User: The target is FAD assembly factor SdhE from Elstera.

Target sequence: MTDDLTTRRKRILFQARHRGTKEADLLIGRFVEAHLDGFSVAELDALEAVMAEQDLDLVAWIIGGVTPPEASNTPMLARIIAHHRAA

Starting nanobody sequence: QVQLQESGGGLVQAGGSLRLSCAVSGSISSLKMTDWYRQAPGKQRELVASLYRNKKAWYADSVKGRFTITRDNAKNTVYLQMNSLKPEDTAVYYCHAFQSRKRYRSGNGKYWGQGTQVTVSS

Modelled complex:
């Protein structure tokens, strides 16, 4: 079954901006704002899996210097970390 | 293992209301994103409402102001209140959830219900 990608992207952007803390909103929101329009279905799937992680863990991995555990250390998370470092 | 079961679908006249329920086996607190999708025959499956934990709900433009997603953790249930129903809302409605876990493996952490039919007559 094929999902409606336009609606899916709108939901992803909304949830990236409304995570409930200033840190998580900035870290996830800015990456998503910069990249979302260019993502394939596979990239959207990978992004949603990262966005389902706990915000405290995401902040620790992205800016806190904490190495993600192997199960969470996906190519998409690595892209978010790299985006933050380039900023 | 989490299982999702929808109920509350049926036949209703345009302008009417229905409330869909999604019963969660296991702990609903392990589910971070809880969603309602719908699919009419021959059409793409469409996300209509999404709730991240207990934060502000997101709605597709086509249902905004008419549909409300809520979550009752004590009852392990997600609801979709559908008001001012239109014939174009006719579809099978699916409950979907995403379990946020550090350790989930390939392709998993997503759970789908079996669907419930909503039919809106003109």
């Amino acid at each position: 079954m094929t999902d409606d990608l336009t609606t899916r992207r709108k939901r992803i952007l909304f949830q990236a901006r409304h995570r409930g803390t200033k840190e998580a909103d900035l870290l996830i929101g800015r990456f998503v704002e910069a990249h979302l329009d260019g993502f394939s279905v596979a990239e959207l799937d990978a992004l949603e899996a990262v966005m389902a992680e706990q915000d405290l863990d995401l902040v620790a991995w992205i800016i806190g210097g904490v190495t993600p555990p192997e199960a969470s250390n996906t190519p998409m998370l690595a892209r978010i970390i790299a985006h933050h470092r380039a900023a | 293992q989490v299982q999702l079961q929808e109920s509350g679908g049926g036949l209703v006249q345009a302008g009417g209301s229905l409330r869909l329920s999604c019963a969660v086996s296991g702990s609903i607190s392990s589910l971070k994103m809880t969603d309602w999708y719908r699919q009419a025959p021959g059409k793409q499956r469409e996300l209509v409402a999404s709730l991240y934990r207990n934060k502000k709900a997101w709605y597709a433009d086509s249902v905004k102001g008419r549909f409300t997603i809520t979550r009752d953790n004590a009852k392990n249930t997600v609801y979709l209140q559908m008001n001012s129903l239109k014939p174009e809302d006719t579809a099978v409605y699916y409950c979907h959830a995403f379990q946020s876990r550090k350790r989930y493996r390939s392709g998993n952490g997503k759970y789908w219900g079996q669907g419930t039919q909503v039919t809106v007559s003109s």

Every structure and binding verdict here comes from prediction, not measurement.

Explain what methionine in place of the binder's Ala57, with serine in place of both Arg101 and Lys102, does to binding.

Model: It impairs predicted binding. The binder's Lys102 forms a salt bridge with target Asp57, whereas Ala57 and Arg101 only graze the target. Losing that bridge is a plausible cause, but the mutations come together and the variant cannot be placed reliably.

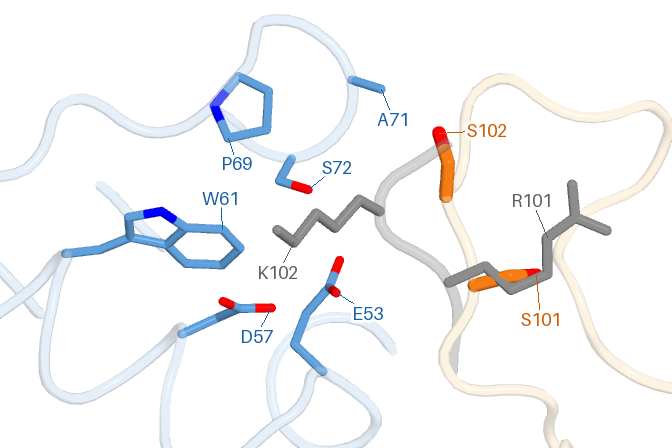
Serine in place of Lys102 and Arg101, overlaid on the earlier pose near target Glu53, Asp57 and Ser72, with old side chains gray, new ones orange and target residues blue. In every panel, a dashed line is a polar contact in that particular model; the text follows the consensus of the predictions, so the two can differ.

User: True or false: relative to the starting design, glycine in place of Lys102 would favor binding.

Model: False; it is predicted to disfavor binding. No dependable pose emerges, but glycine can neither pack against target Asp57 nor pair with its charge, which suggests that the lysine side chain matters.

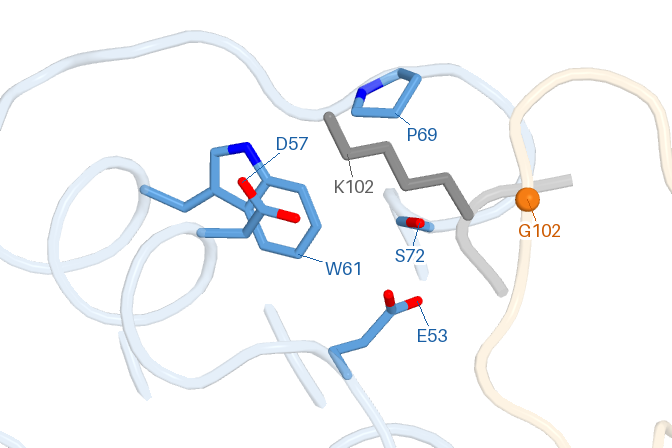
Glycine in place of Lys102, near target Asp57 and Ser72.

User: Would a variant with threonine in place of Ser50, asparagine in place of Leu51 and glutamate in place of Arg101 bind less well?

Model: Yes, far less well in the prediction. The binder's Ser50 rests against target Arg11 and hydrogen-bonds to Gln15, while Leu51 and Arg101 make little contact. Threonine may crowd that site, or glutamate may repel target Glu53, but the new arrangement is too uncertain to tell.

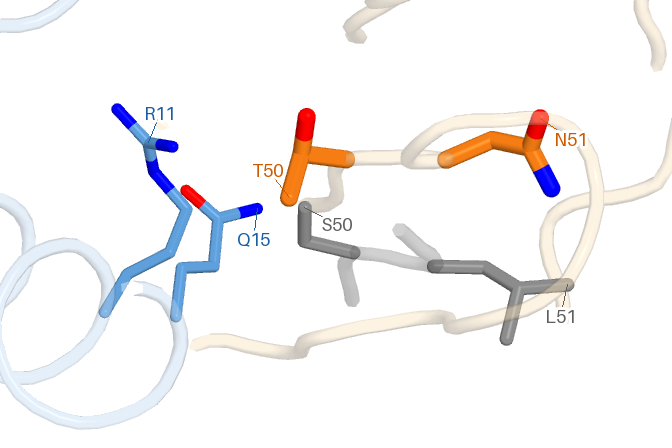
Threonine in place of Ser50 and asparagine in place of Leu51, beside target Arg11 and Gln15.

User: Explain what valine in place of Tyr52 and threonine in place of Ser100 do to binding.

Model: They impair predicted binding and leave the pose unresolved. Tyr52, in CDR2, lies against target Gln15 and Arg19 and hydrogen-bonds to Arg19 and Asp55. Valine lacks both its reach and its hydroxyl, though this round does not separate the two mutations.

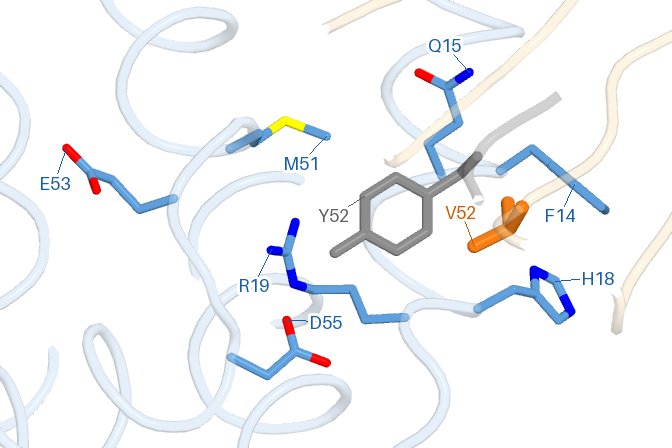
Valine in place of Tyr52, near target Gln15, Arg19 and Asp55.

User: True or false: arginine in place of Lys55 would favor binding.

Model: False; predicted binding is about the same. The CDR2 lysine skims the target loop from His18 to Gly20. Arginine settles against target Arg19 and Gly20 and hydrogen-bonds to the Arg19 backbone, but these contacts bring no clear gain, and it is not kept.

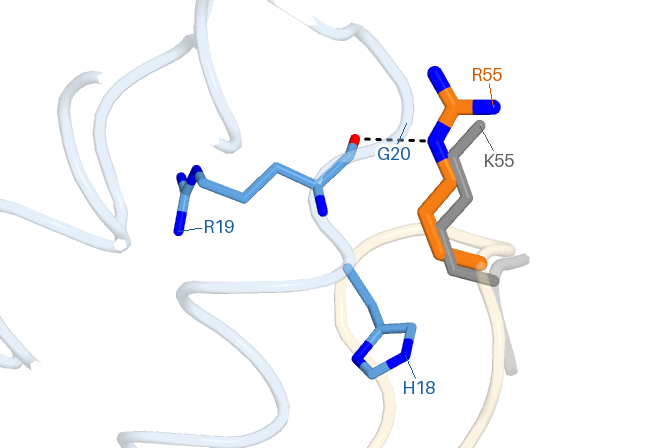
Arginine in place of Lys55, beside target His18, Arg19 and Gly20.

User: Would arginine in place of Ser100, with threonine in place of Arg103, make it bind less well?

Model: Yes, it is expected to bind less well. In CDR3, Ser100 only brushes target Ala52 and Glu53, and Arg103 has no lasting contact. With no trustworthy pose for the variant, the contacts do not explain the loss.

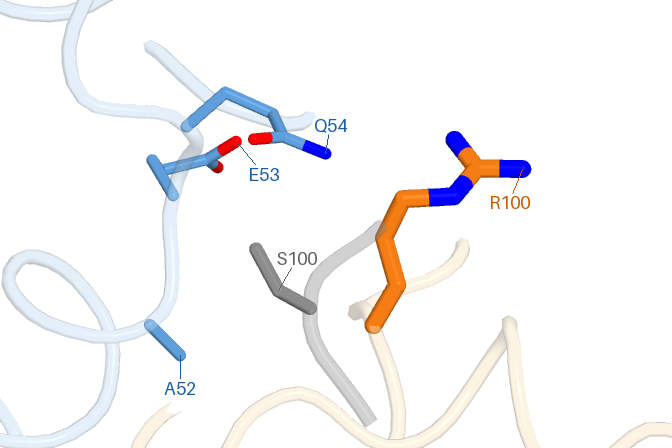
Arginine in place of Ser100, near target Ala52, Glu53 and Gln54.

User: Explain what aspartate in place of Ser100 does to binding.

Model: It impairs predicted binding. A negative charge near target Glu53 could be unwelcome, but the pose is uncertain and the arginine variant also loses ground, so charge alone is a doubtful explanation.

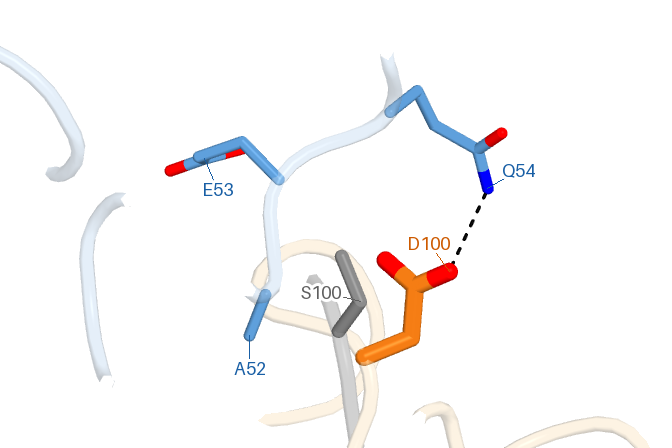
Aspartate in place of Ser100, near target Ala52, Glu53 and Gln54.

User: True or false: threonine in place of Ser100, on its own, would favor binding.

Model: False; it disfavors modelled binding. One extra methyl group is enough to leave the pose unsettled. Serine's faint contacts with target Ala52 and Glu53 do not account for this, so the position may influence the shape of CDR3.

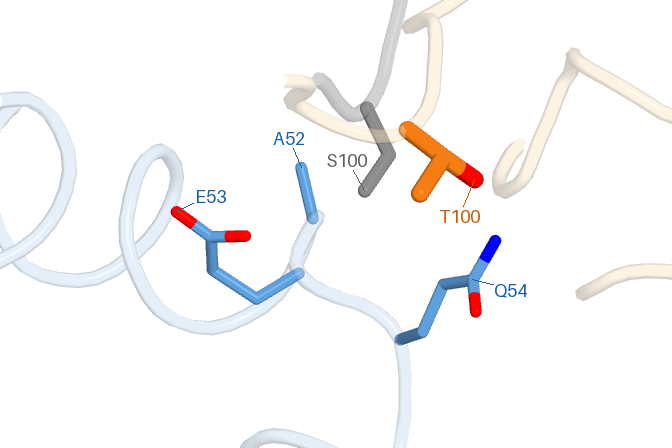
Threonine in place of Ser100, near target Ala52, Glu53 and Gln54.

User: Would the variant with asparagine in place of Lys56 bind less well?

Model: No, it is predicted to bind better, and it replaces the starting design as the incumbent. The CDR2 lysine leans on target Phe14, whereas asparagine hydrogen-bonds to the backbone of target His18. A short, neutral amide probably suits this basic stretch better than another positive charge. The binder's Gln44 also gains contact with target Asp3.

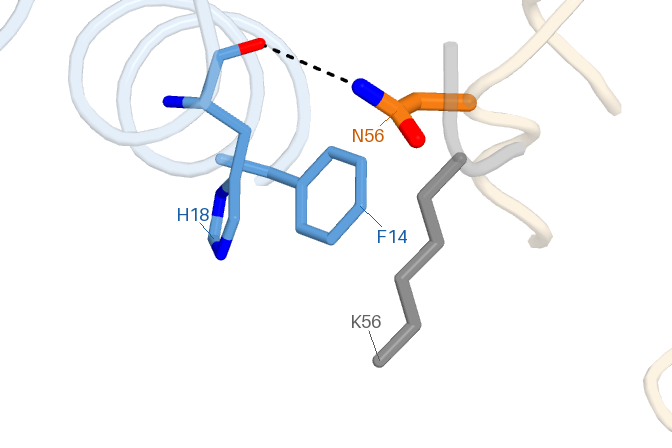
Asparagine in place of Lys56, beside target Phe14 and His18.

User: Explain what tyrosine in place of Lys32, phenylalanine in place of Trp58 and histidine in place of Ser100 do to binding.

Model: They enhance predicted binding, and all three carry forward. In CDR1, Lys32 sits near the like charge of target Arg19. Tyrosine removes that charge, keeps contact with target Ala52, and hydrogen-bonds to the backbone of Met51 instead of Glu53. The binder's Phe58 retains tryptophan's packing against target Lys10, Arg11 and Phe14, while binder Leu47 takes over contact with target Thr7. His100 gives up the hydrogen bond that the incumbent's serine makes to target Glu53, so it may simply be tolerated.

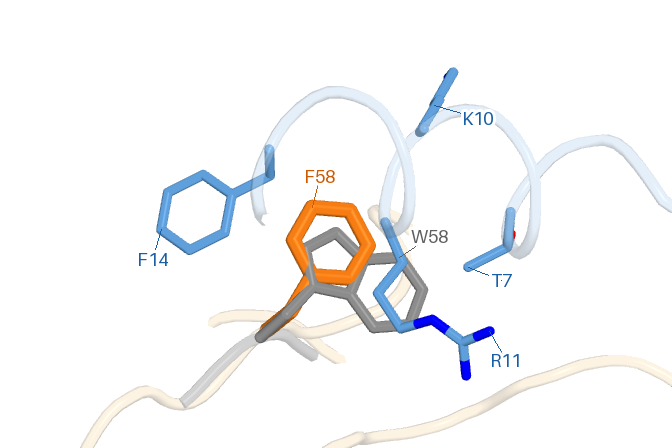
Phenylalanine in place of Trp58, near target Thr7, Lys10, Arg11 and Phe14.

User: True or false: relative to the incumbent, leucine in place of Tyr52, glutamine in place of Arg53 and glutamate in place of Lys110 would favor binding.

Model: False; they strongly disfavor predicted binding. Glutamate forfeits Lys110's salt bridges to target Asp45 and Glu48, and leucine loses Tyr52's packing against target Gln15. The binder shifts, and its Asp35 parts from target Arg11. Any benefit of removing Arg53's charge near target Arg19 appears outweighed.

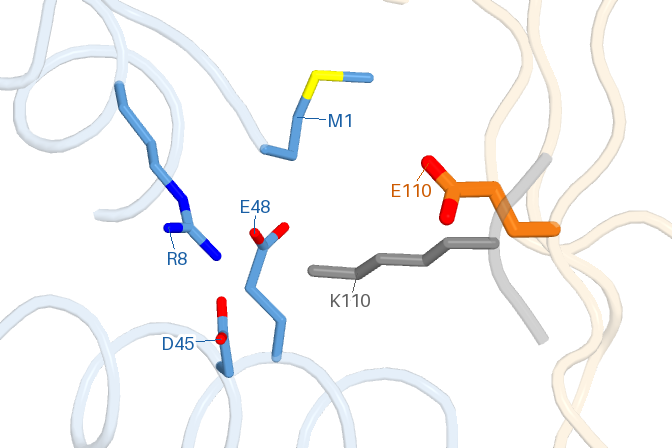
Glutamate in place of Lys110, with target Met1, Arg8, Asp45 and Glu48.

User: Would the variant with alanine in place of Phe98 bind less well than the incumbent?

Model: Yes, far less well by prediction. The CDR3 ring covers target Glu48 and Ala52, which alanine cannot steadily reach. The bridge from binder Asp35 to target Arg11 also disappears, suggesting that bulk here supports the wider interface.

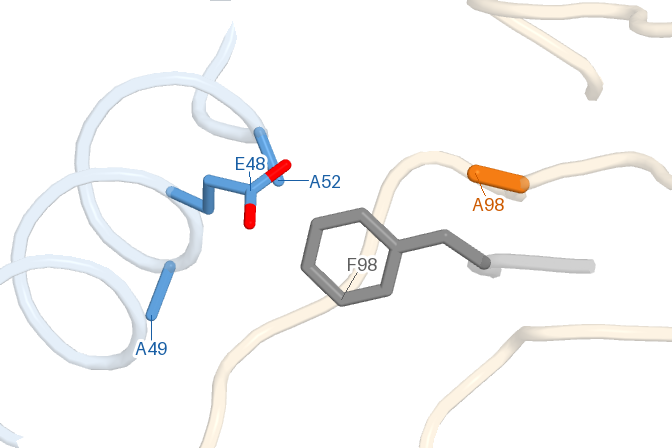
Alanine in place of Phe98, near target Glu48, Ala49 and Ala52.

User: Explain what tryptophan in place of Phe58 does to binding.

Model: It greatly impairs predicted binding. Phenylalanine fits against target Lys10, Arg11 and Phe14, while the reverted design finds no reliable placement. This isolates a preference for the smaller ring in the incumbent. Tryptophan does pack there in the starting design, so its fit probably depends on the other mutations.

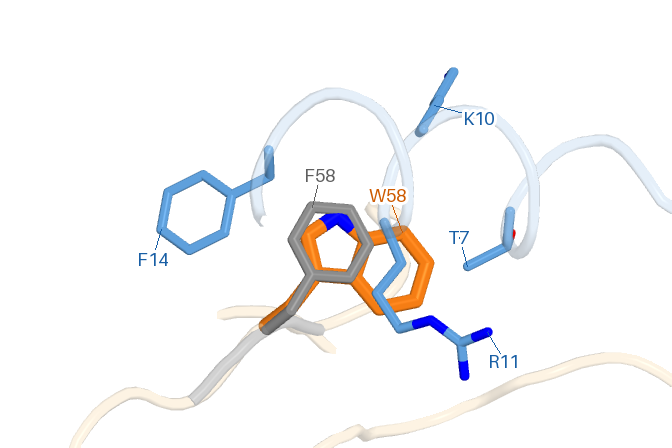
Tryptophan in place of Phe58, overlaid on the earlier pose near target Lys10, Arg11 and Phe14.

User: True or false: asparagine in place of Tyr32, histidine in place of Arg53 and isoleucine in place of Arg101 would favor binding.

Model: False; computed binding weakens. Asparagine moves Tyr32's hydrogen bond from the target's Met51 backbone to that of Ala52, and histidine makes no stable contact. Isoleucine touches target Ala49 and Glu53 but loses Arg101's hydrogen bond to the target's Ala71 backbone. No single mutation can be blamed.

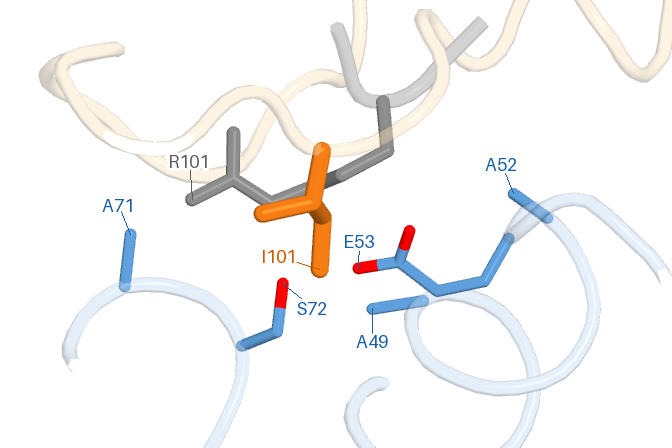
Isoleucine in place of Arg101, near target Ala49, Glu53 and Ala71.

User: Would proline in place of Ala57 make it bind less well?

Model: No, it is expected to bind about as well, and the incumbent stays. Both residues only graze target Phe14, so this CDR2 side chain seems to contribute little directly.

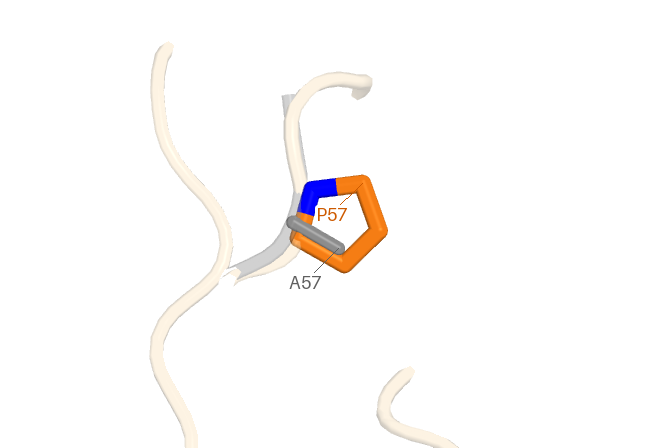
Proline in place of Ala57, with no target residue close enough to be drawn.

User: Explain what phenylalanine in place of Tyr52 and leucine in place of Phe98 do to binding.

Model: They enhance predicted binding, and both join the incumbent. The binder's Phe52 keeps tyrosine's contact with target Gln15 and adds Arg11. Leucine, unlike alanine, still covers target Glu48 and Ala52, so hydrophobic bulk seems sufficient without a ring. The binder's Tyr32 gains a hydrogen bond to target Gln15, although Lys110 loses its bridge to target Glu48. Either mutation, or both, could drive the gain.

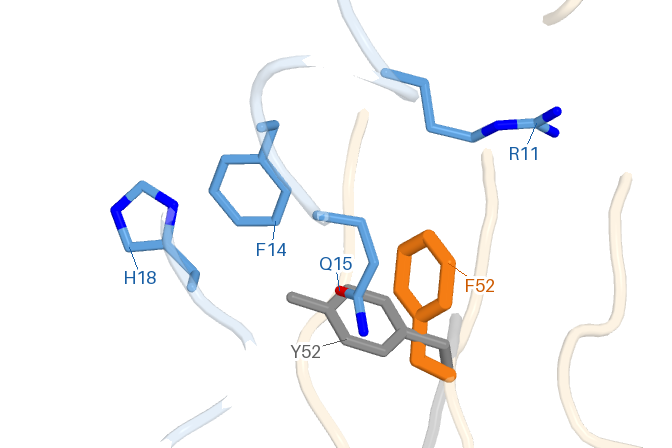
Phenylalanine in place of Tyr52, beside target Arg11 and Gln15.

User: True or false: phenylalanine in place of Tyr32, valine in place of Phe52 and asparagine in place of Phe58 would favor binding.

Model: False; predicted binding falls sharply, with no credible pose. Phenylalanine lacks the hydroxyl of Tyr32, a residue that hydrogen-bonds to target Gln15 and the Met51 backbone. The other mutations strip two rings from the target helix around Arg11. Any of these losses could contribute.

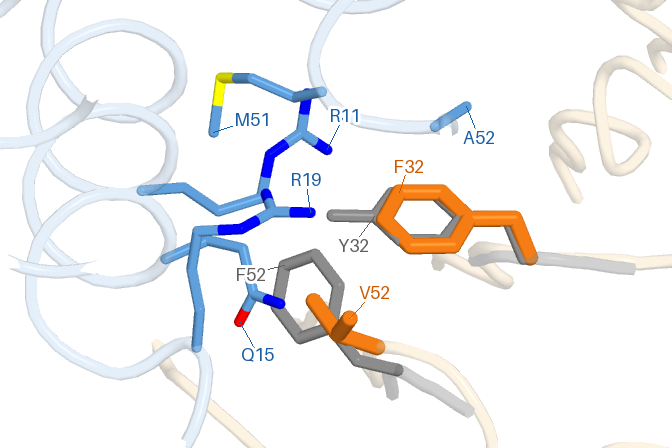
Phenylalanine in place of Tyr32 and valine in place of Phe52, overlaid on the earlier pose near target Arg11, Gln15 and Met51.

User: Would glutamine in place of both Phe52 and Phe58, with phenylalanine in place of Arg53, make it bind less well?

Model: Yes, it is predicted to bind far less well, and its placement is unclear. Glutamines probably cannot reproduce the rings' flat packing against target Lys10, Arg11, Phe14 and Gln15. A new ring at binder position 53, where arginine has no persistent contact, does not compensate.

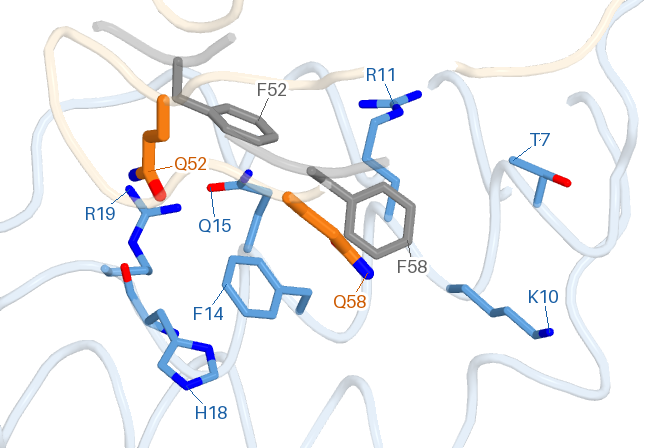
Glutamine in place of Phe58 and Phe52, near target Lys10, Arg11, Phe14 and Gln15.

User: Which design is best overall?

Model: The incumbent from round sixteen, which is predicted to bind far better than the start. It carries Tyr32, Phe52, Asn56, Phe58, Leu98 and His100.

Final sequence: QVQLQESGGGLVQAGGSLRLSCAVSGSISSLYMTDWYRQAPGKQRELVASLFRNKNAFYADSVKGRFTITRDNAKNTVYLQMNSLKPEDTAVYYCHALQHRKRYRSGNGKYWGQGTQVTVSS

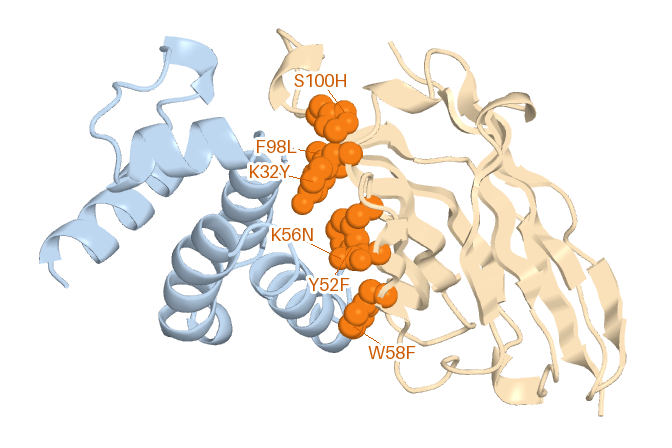
The whole final complex, with the target pale blue, the binder pale orange and side chains that differ from the start as orange spheres.

User: What does this target want from a binder?

Model: The predictions favor phenylalanines at binder positions 52 and 58, against the target helix from Lys10 to Gln15, and a small amide at 56 to reach the target's His18 backbone. They favor tyrosine at 32, linking target Gln15 and Met51, and a sizeable hydrophobic side chain at 98, over target Glu48 and Ala52.

Around these, the best design keeps complementary charges: binder Asp35, Asp61, Arg45, Lys102 and Lys110 pair with target Arg11, Lys10, Asp3, Asp57 and Asp45, respectively, although only Lys102 is tested alone.

The predictions argue against glycine at 102, alanine at 98, aspartate or threonine at 100, and restoring tryptophan at 58 alongside Tyr32 and His100. On the evidence of combined mutations, they also disfavor reversing the charge at 110 or giving up the rings at 52 and 58.